# Fitting a helical minibinder to coproheme decarboxylase

A histidine on a loop of coproheme decarboxylase, a heme biosynthesis enzyme from Actinomycetota, met both helices of the 63-residue minibinder examined here. Everything below, structures and outcomes alike, was computed, and experiments might show otherwise.

Target: MSGREEVFVSFAVFQGIPGALTESDRELAVKEAADLLDRWSDRVETRGAYSIAGFRADADLMFWWISQSPDHLQELFVELRHTALGRALKPRENFVAVTRPAEFTRDHAPAFIQGKPPLHYICVYPYVRTTDWYLLPAEERSALLREHGMAGREFDDVQPNTTSAFGLGDFEWILTFEADELGRIVDLLRSLRATEARRYTKLEIPFFTGIRKDLAAAVADLP

Starting binder: GMTRRERIEKKMSQADFMVSYNFGAYQEAALEDENGQLAIDMKADYDAPIAEYDALKAELDAL

Folding the sequences together gives this model.
Amino acid sequence: MSGREEVFVSFAVFQGIPGALTESDRELAVKEAADLLDRWSDRVETRGAYSIAGFRADADLMFWWISQSPDHLQELFVELRHTALGRALKPRENFVAVTRPAEFTRDHAPAFIQGKPPLHYICVYPYVRTTDWYLLPAEERSALLREHGMAGREFDDVQPNTTSAFGLGDFEWILTFEADELGRIVDLLRSLRATEARRYTKLEIPFFTGIRKDLAAAVADLP
Amino acid sequence: GMTRRERIEKKMSQADFMVSYNFGAYQEAALEDENGQLAIDMKADYDAPIAEYDALKAELDAL
Repeated sequence: MSGREEVFVSFAVFQGIPGALTESDRELAVKEAADLLDRWSDRVETRGAYSIAGFRADADLMFWWISQSPDHLQELFVELRHTALGRALKPRENFVAVTRPAEFTRDHAPAFIQGKPPLHYICVYPYVRTTDWYLLPAEERSALLREHGMAGREFDDVQPNTTSAFGLGDFEWILTFEADELGRIVDLLRSLRATEARRYTKLEIPFFTGIRKDLAAAVADLP
Repeated sequence: GMTRRERIEKKMSQADFMVSYNFGAYQEAALEDENGQLAIDMKADYDAPIAEYDALKAELDAL
């Protein structure tokens, strides 16, 4: 169908290889990677670079990429791995997901579709429902989803960005929350976990928390 | 105390949050069966905070 729009996202998570990028080499590596991201900016939006250092033992750096083309997401990922920065990184996880914003106006789209500014903290994690979820009558499922959504209403300073991962890997959904205060994401997740929909959660790992930084600052946090 | 403008703006922020959140639930349901009862219900839940936001914006503009 002409006019149907799909928007793909990638959360590319890396572990820094200790000592692989010396302090004297970091400035050039950052410039090379930044030039790469800039060359791609008409085809792939980089919503942020995030330092994960210290929030998880096995991950240090994440990028949030957005594109209408999954081919361009793959090409950028591959080209990054060929840079000096990319050669100093070990892939830890790469969540790929999709959304279709065509049914709503820009003013009522999710935050990343609307172009709302990214916020200081991010949490990204996958989600898989139990098989029983899909066997529930529609009335029961809608009531569970409604309760779950209403539990978040008081946390309007947190930006949710749920996208579909079904068919794109091992997960069904990628949950992404942004906030200017990390404790607000913590409180939101505790509220959401206290609803009856929680009974139908099969999987919510791995979970990544990051701080949005200029690329140079994020690379400076690498081991 | 919050002013009337501040109260309206807070309610608009909460409605906007619900739009973003409920879009995910609608997307999940529609991918399953866009004509199914779950998708119909989730679309209604998505549309309601949009209407609330629009009504609040009109009230704010009238201040």

That histidine was H108. The site also included a target helix running past R141, L145 and R153, and the loop after it, bearing D156 and P160. Each variant was built on the best design so far, called the reference, and compared with it. Binder residues are labelled as such or given by position; all others are the target's.

## The helix from R141 to R153 and its neighbours

The first variant changed Q to N at position 14 and M to Q at position 18, both in binder helix 1. The glutamine had lain against R153 and D156 and hydrogen-bonded to E154, while the methionine had covered G149, M150 and R153. Relative to the reference, the predicted interaction was weaker. No reliable placement emerged, so shorter reach and lost nonpolar cover were only possible explanations.

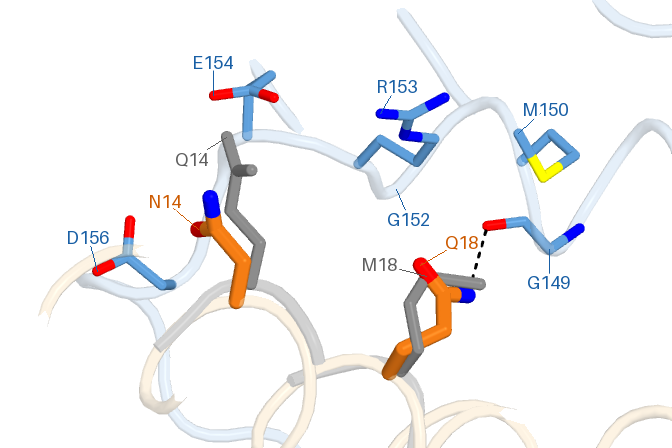
Q to N at position 14 and M to Q at position 18 near M150, R153 and D156, with old side chains gray, new ones orange and target residues blue. Each close-up shows one of several predicted models, with close polar atoms joined by dashes; some don't hold up in repeat predictions, and the text doesn't count them.

Another variant combined M to L at position 18, V to Q at position 19 and E to I at position 32. The valine had touched H108, and the glutamate had formed a salt bridge with R141. Next to the reference, this variant was predicted to bind far worse. Its position on the target was uncertain, and no single change could be blamed.

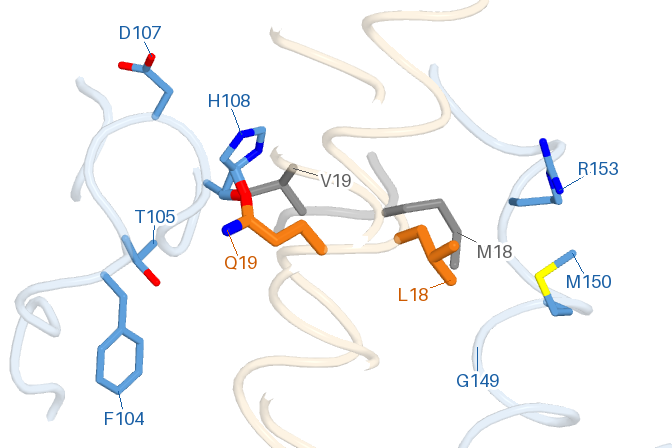
M to L at position 18 and V to Q at position 19, near H108, M150 and R153.

Q to N at position 14 returned with Q to N at position 37, where the glutamine in binder helix 2 had rested on A138. The pair was unfavorable for predicted binding. The model gave no dependable arrangement, though both amides, now a carbon shorter, may have fallen short of their partners.

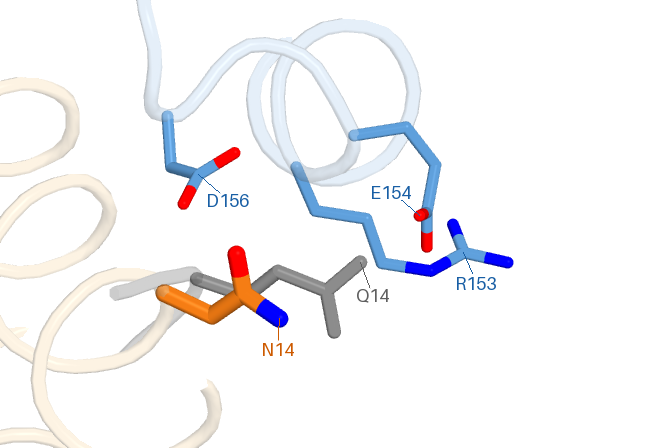
Q to N at position 14, beside R153, E154 and D156.

F to L at position 17 came with I to N at position 50. The phenylalanine had nestled among G152, R153, F155, D156, V158 and P160, and the isoleucine had touched H108. Predicted affinity was severely compromised, and the complex could not be modelled with confidence. Leucine may have underfilled the hollow, or asparagine may have been too polar beside H108.

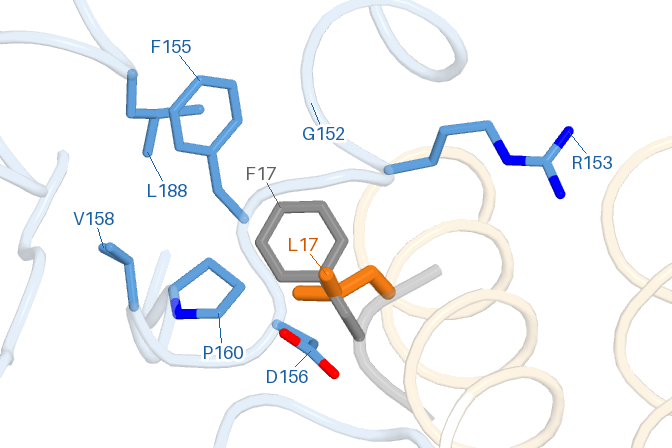
F to L at position 17, among G152, R153, F155, V158 and P160.

E to D at position 32 stood alone, shortening the side chain that had paired with R141. This variant was predicted to bind worse, with no trustworthy structure. Since the charge was preserved, reach probably mattered, at least in the starting design.

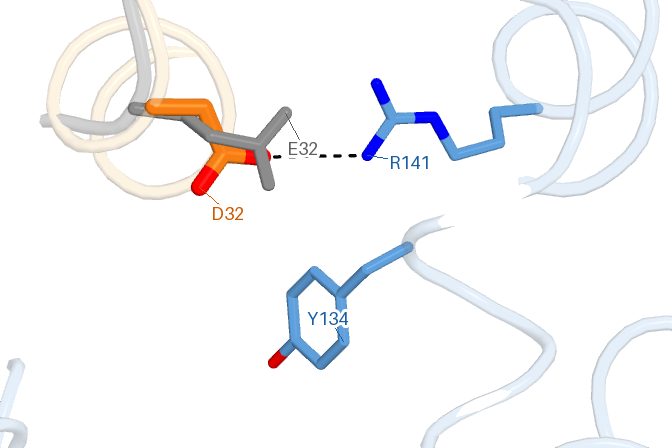
E to D at position 32, near Y134 and R141.

## Around R100, H148 and W173

L to E at position 31 replaced a leucine near the end of binder helix 1 that had only grazed R100, S164 and W173. Following this change, predicted binding was enhanced. The glutamate formed a salt bridge with R100, and binder F23 gained contact with A109. An underused nonpolar group had given way to a complementary charge, the likely source of the gain. This variant became the reference.

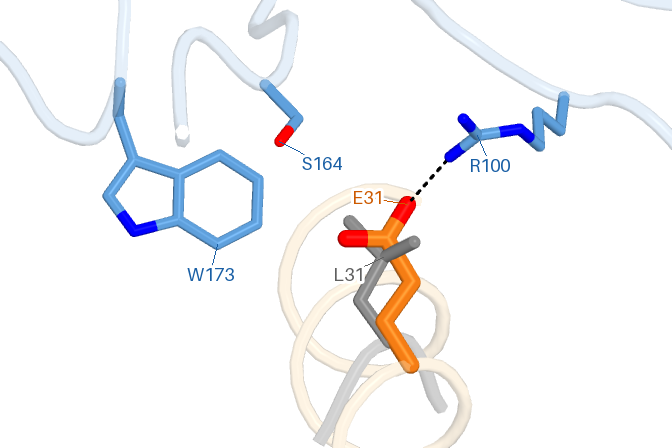
L to E at position 31, near R100, S164 and W173.

Y to F at position 21 removed the hydroxyl from a tyrosine that had hydrogen-bonded to H148 and lain against H148 and G149. The modelled interaction was neither clearly stronger nor weaker than that of the reference, which was kept. Phenylalanine lacked the hydrogen bond but also reached G152, P160, F177 and L192, while a few contacts elsewhere lapsed. Wider nonpolar contact may have offset those losses.

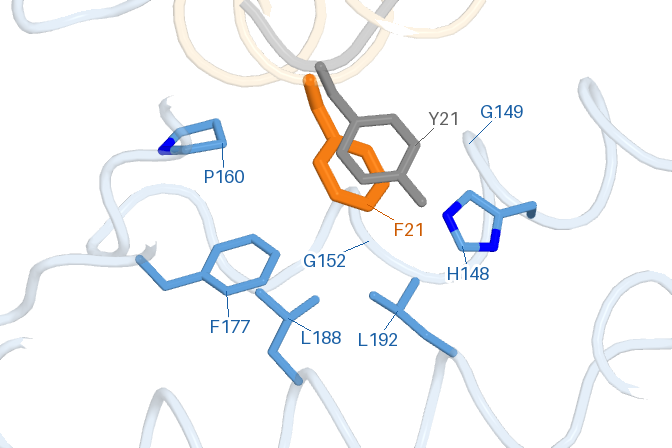
Y to F at position 21, among H148, G149, P160, F177 and L192.

E to R at position 28, E to Q at position 32 and Y to D at position 46 came together. The first glutamate had paired with R129 and R141 and contacted W133 and W173, and the second had also paired with R141. The tyrosine had touched T105 and H108, hydrogen-bonding to the latter's backbone. Next to the reference, the variant bound far worse in the prediction and had no reliable placement. Putting a positive charge among arginines was a plausible cause, as was losing the aromatic ring.

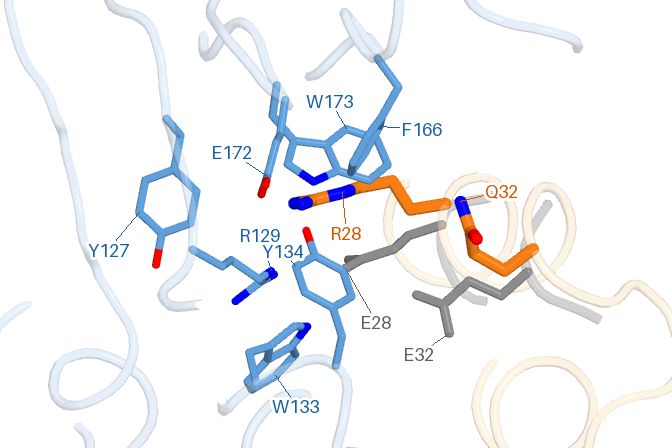
E to R at position 28 and E to Q at position 32, overlaid on the reference's pose near R129, W133 and W173.

## The surfaces beside P160 and P101

F to W at position 17 was joined by A to F at position 25 and Q to N at position 27. The phenylalanine had occupied the hollow between G152 and P160, the alanine had touched L145, and the glutamine had hydrogen-bonded to T99. The set was favorable for predicted binding and became the reference.

Tryptophan reached L188 and hydrogen-bonded to the backbone of F155 and V158, using a ring NH that phenylalanine lacks. Binder F25 stayed against L145, and binder N27 met P101 and bonded to the backbone of A102. These contacts apparently outweighed the loss of bonds from binder Q14 to E154 and from binder E28 to R129 and W133, though no change could be credited alone.

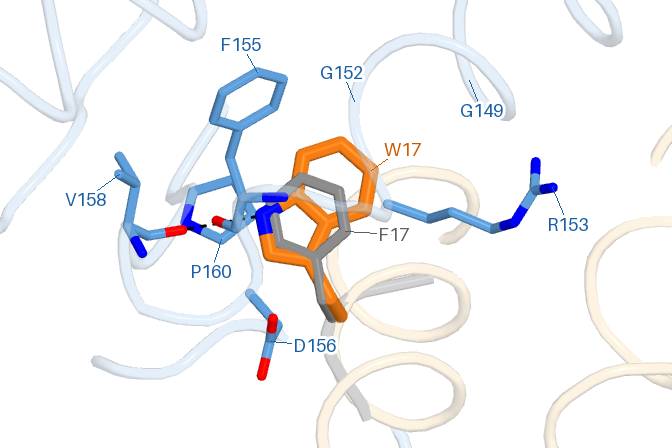
F to W at position 17, among G152, R153, F155, V158 and P160.

S to A at position 20 and G to A at position 24 lay a helical turn apart. The serine had touched P160, and the glycine had scarcely reached W173. Predicted affinity improved, and both changes were carried forward. Binder A20 kept the P160 contact, binder A24 met T162, and binder F25 now reached W173. Alanine favors helices and adds little bulk, so the pair may have steadied the helix while fitting a close approach.

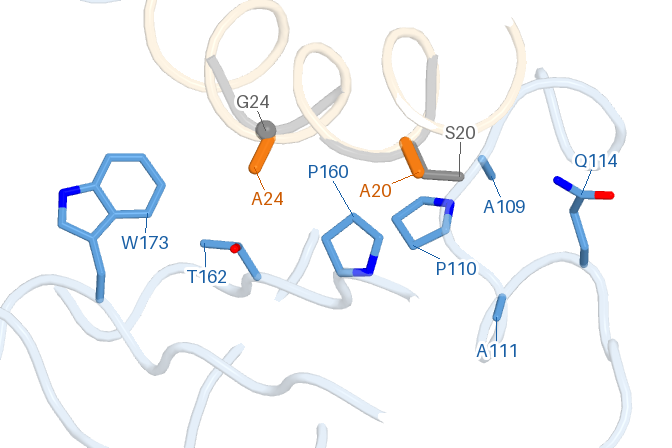
S to A at position 20 and G to A at position 24, near P160, T162 and W173.

F to M at position 23, E to Q at position 28 and L to M at position 38 formed one variant. The phenylalanine had covered P101, H108, A109 and P110, the glutamate had touched F166 and W173, and the leucine had lain on R141 and S142. This variant was predicted to bind far worse. Position 23 lost H108, position 28 lost F166, and position 38 traded S142 for A138. Flexible methionines may have fitted less snugly, although the removed charge could also have mattered.

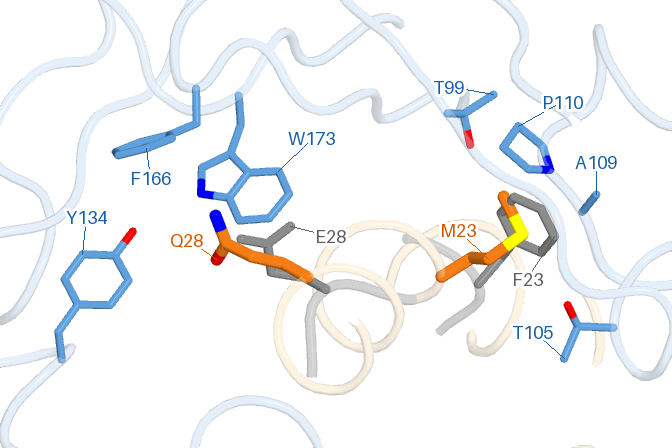
F to M at position 23 and E to Q at position 28, near A109, P110, F166 and W173.

## Where binder helix 2 meets the target, and the flanks of helix 1

N to R at position 27, E to I at position 32 and L to Y at position 38 replaced residues that had engaged P101 and A102, R141, and R141 and S142, respectively. Following these changes, predicted binding was essentially unaltered, and the reference stayed. The arginine bonded to the backbone of R100, the isoleucine found no lasting partner, and the tyrosine lay against R141 and L145. The R141 salt bridge was thus dispensable here, perhaps because the other changes compensated.

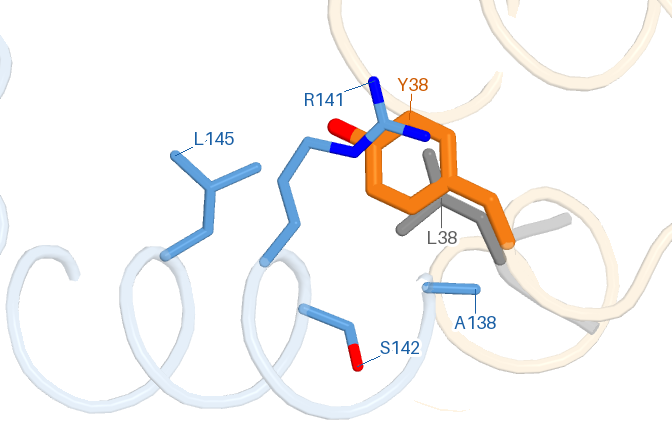
L to Y at position 38, near A138, R141, S142 and L145.

I to L at position 50 exchanged the isoleucine touching H108 for its isomer. Relative to the reference, the computed interaction was weaker. Leucine still touched H108, so the local contacts did not explain the result. Binder W17, Y21 and Y26 each lost a contact, hinting that different branching had shifted the fit.

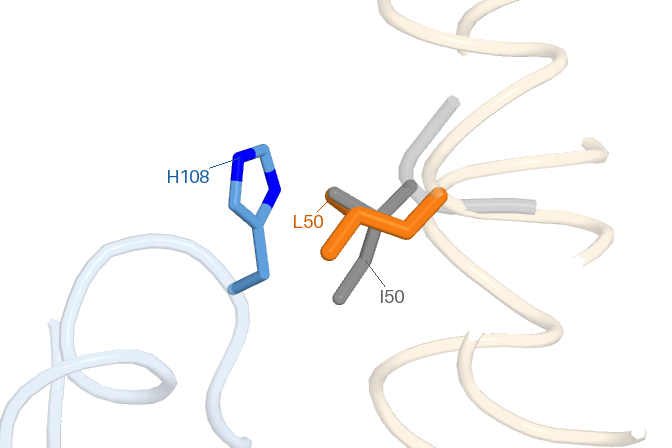
I to L at position 50, beside H108.

Q to M at position 14 was paired with L to R at position 38. The glutamine had rested on R153 and D156, and the leucine on R141 and S142. Next to the reference, this variant was expected to bind far worse. With no dependable structure, repulsion from R141 and the loss of an amide beside charged residues both remained conjectures.

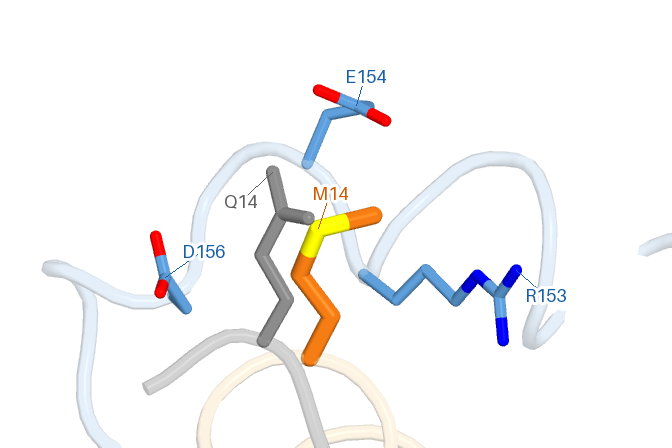
Q to M at position 14, beside R153, E154 and D156.

K to Y at position 10, F to Y at position 25 and E to D at position 32 were tried together. The lysine had formed a salt bridge with D156, the phenylalanine had touched L145 and W173, and the glutamate had paired with R141. The combination was about neutral for predicted binding and was not retained. Both tyrosines kept their predecessors' neighbours, but both salt bridges disappeared. Aspartate at position 32 had been harmful alone, so the improved reference or the accompanying changes may have cushioned it.

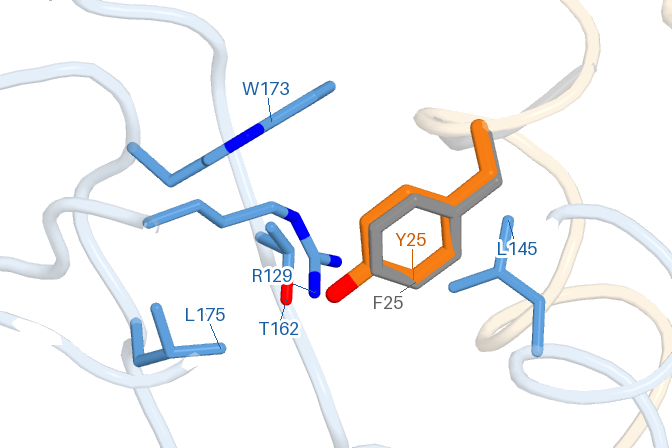
F to Y at position 25, near R129, L145 and W173.

Q to N at position 14 appeared again, with A to N at position 30 and L to V at position 38. The old residues had touched R153 and D156, brushed A102, and lain on R141 and S142, respectively. Predicted affinity was heavily compromised. Binder N14 kept both neighbours, binder N30 made no persistent contact, and binder V38 touched only A138. Valine, smaller and less helix-friendly than leucine, was a plausible contributor, but was never tested alone.

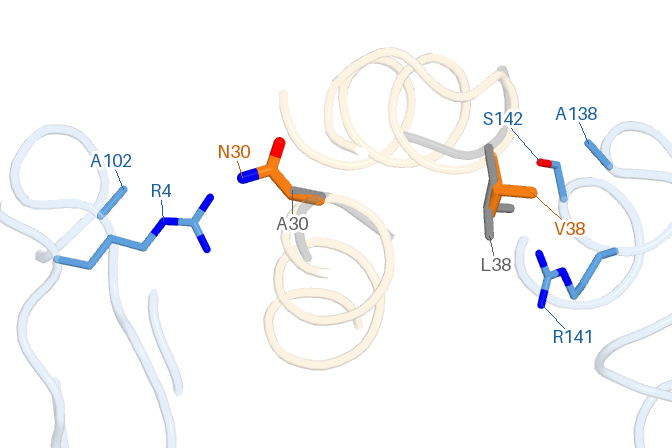
L to V at position 38 and A to N at position 30, near A102, A138, R141 and S142.

## What this target wants from a binder

The best design carried F to W at position 17, S to A at 20, G to A at 24, A to F at 25, Q to N at 27 and L to E at 31. It was predicted to bind far better than the start, with a confidently modelled interface.

Final binder: GMTRRERIEKKMSQADWMVAYNFAFYNEAAEEDENGQLAIDMKADYDAPIAEYDALKAELDAL

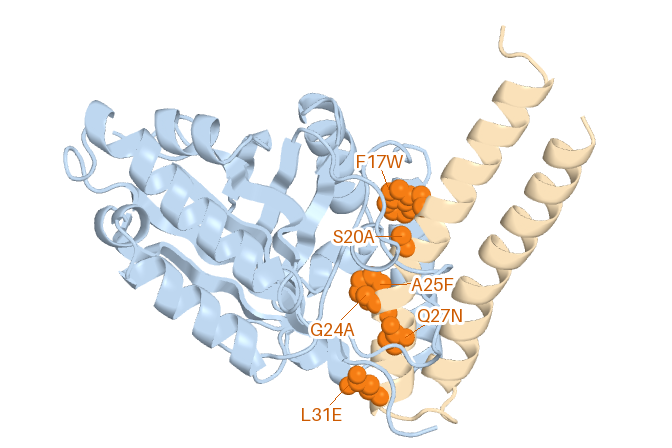
The final complex, with the target pale blue, the binder pale orange and side chains that differ from the start as orange spheres.

The predictions favored a binder helix 1 rich in aromatic side chains: tryptophan at position 17 bonding to the loop backbone, tyrosine or phenylalanine at 21 by H148, phenylalanine at 23 over P101 and P110, and a ring at 25 against L145 and W173. Between them, they favored alanines at 20 and 24. Glutamate at 31, opposite R100, was the only change that helped in isolation. In helix 2, isoleucine beat leucine at 50, and position 38 fared best with leucine or, in one combination, tyrosine.

The predictions argued against replacing glutamine at 14, methionine at 18 or glutamate at 28, shrinking the rings at 17, 23 or 46, and putting arginine near the target's arginines, as at 28 or 38, though all that evidence came from combined changes. The salt bridges from positions 10 and 32 appeared more negotiable in the improved design.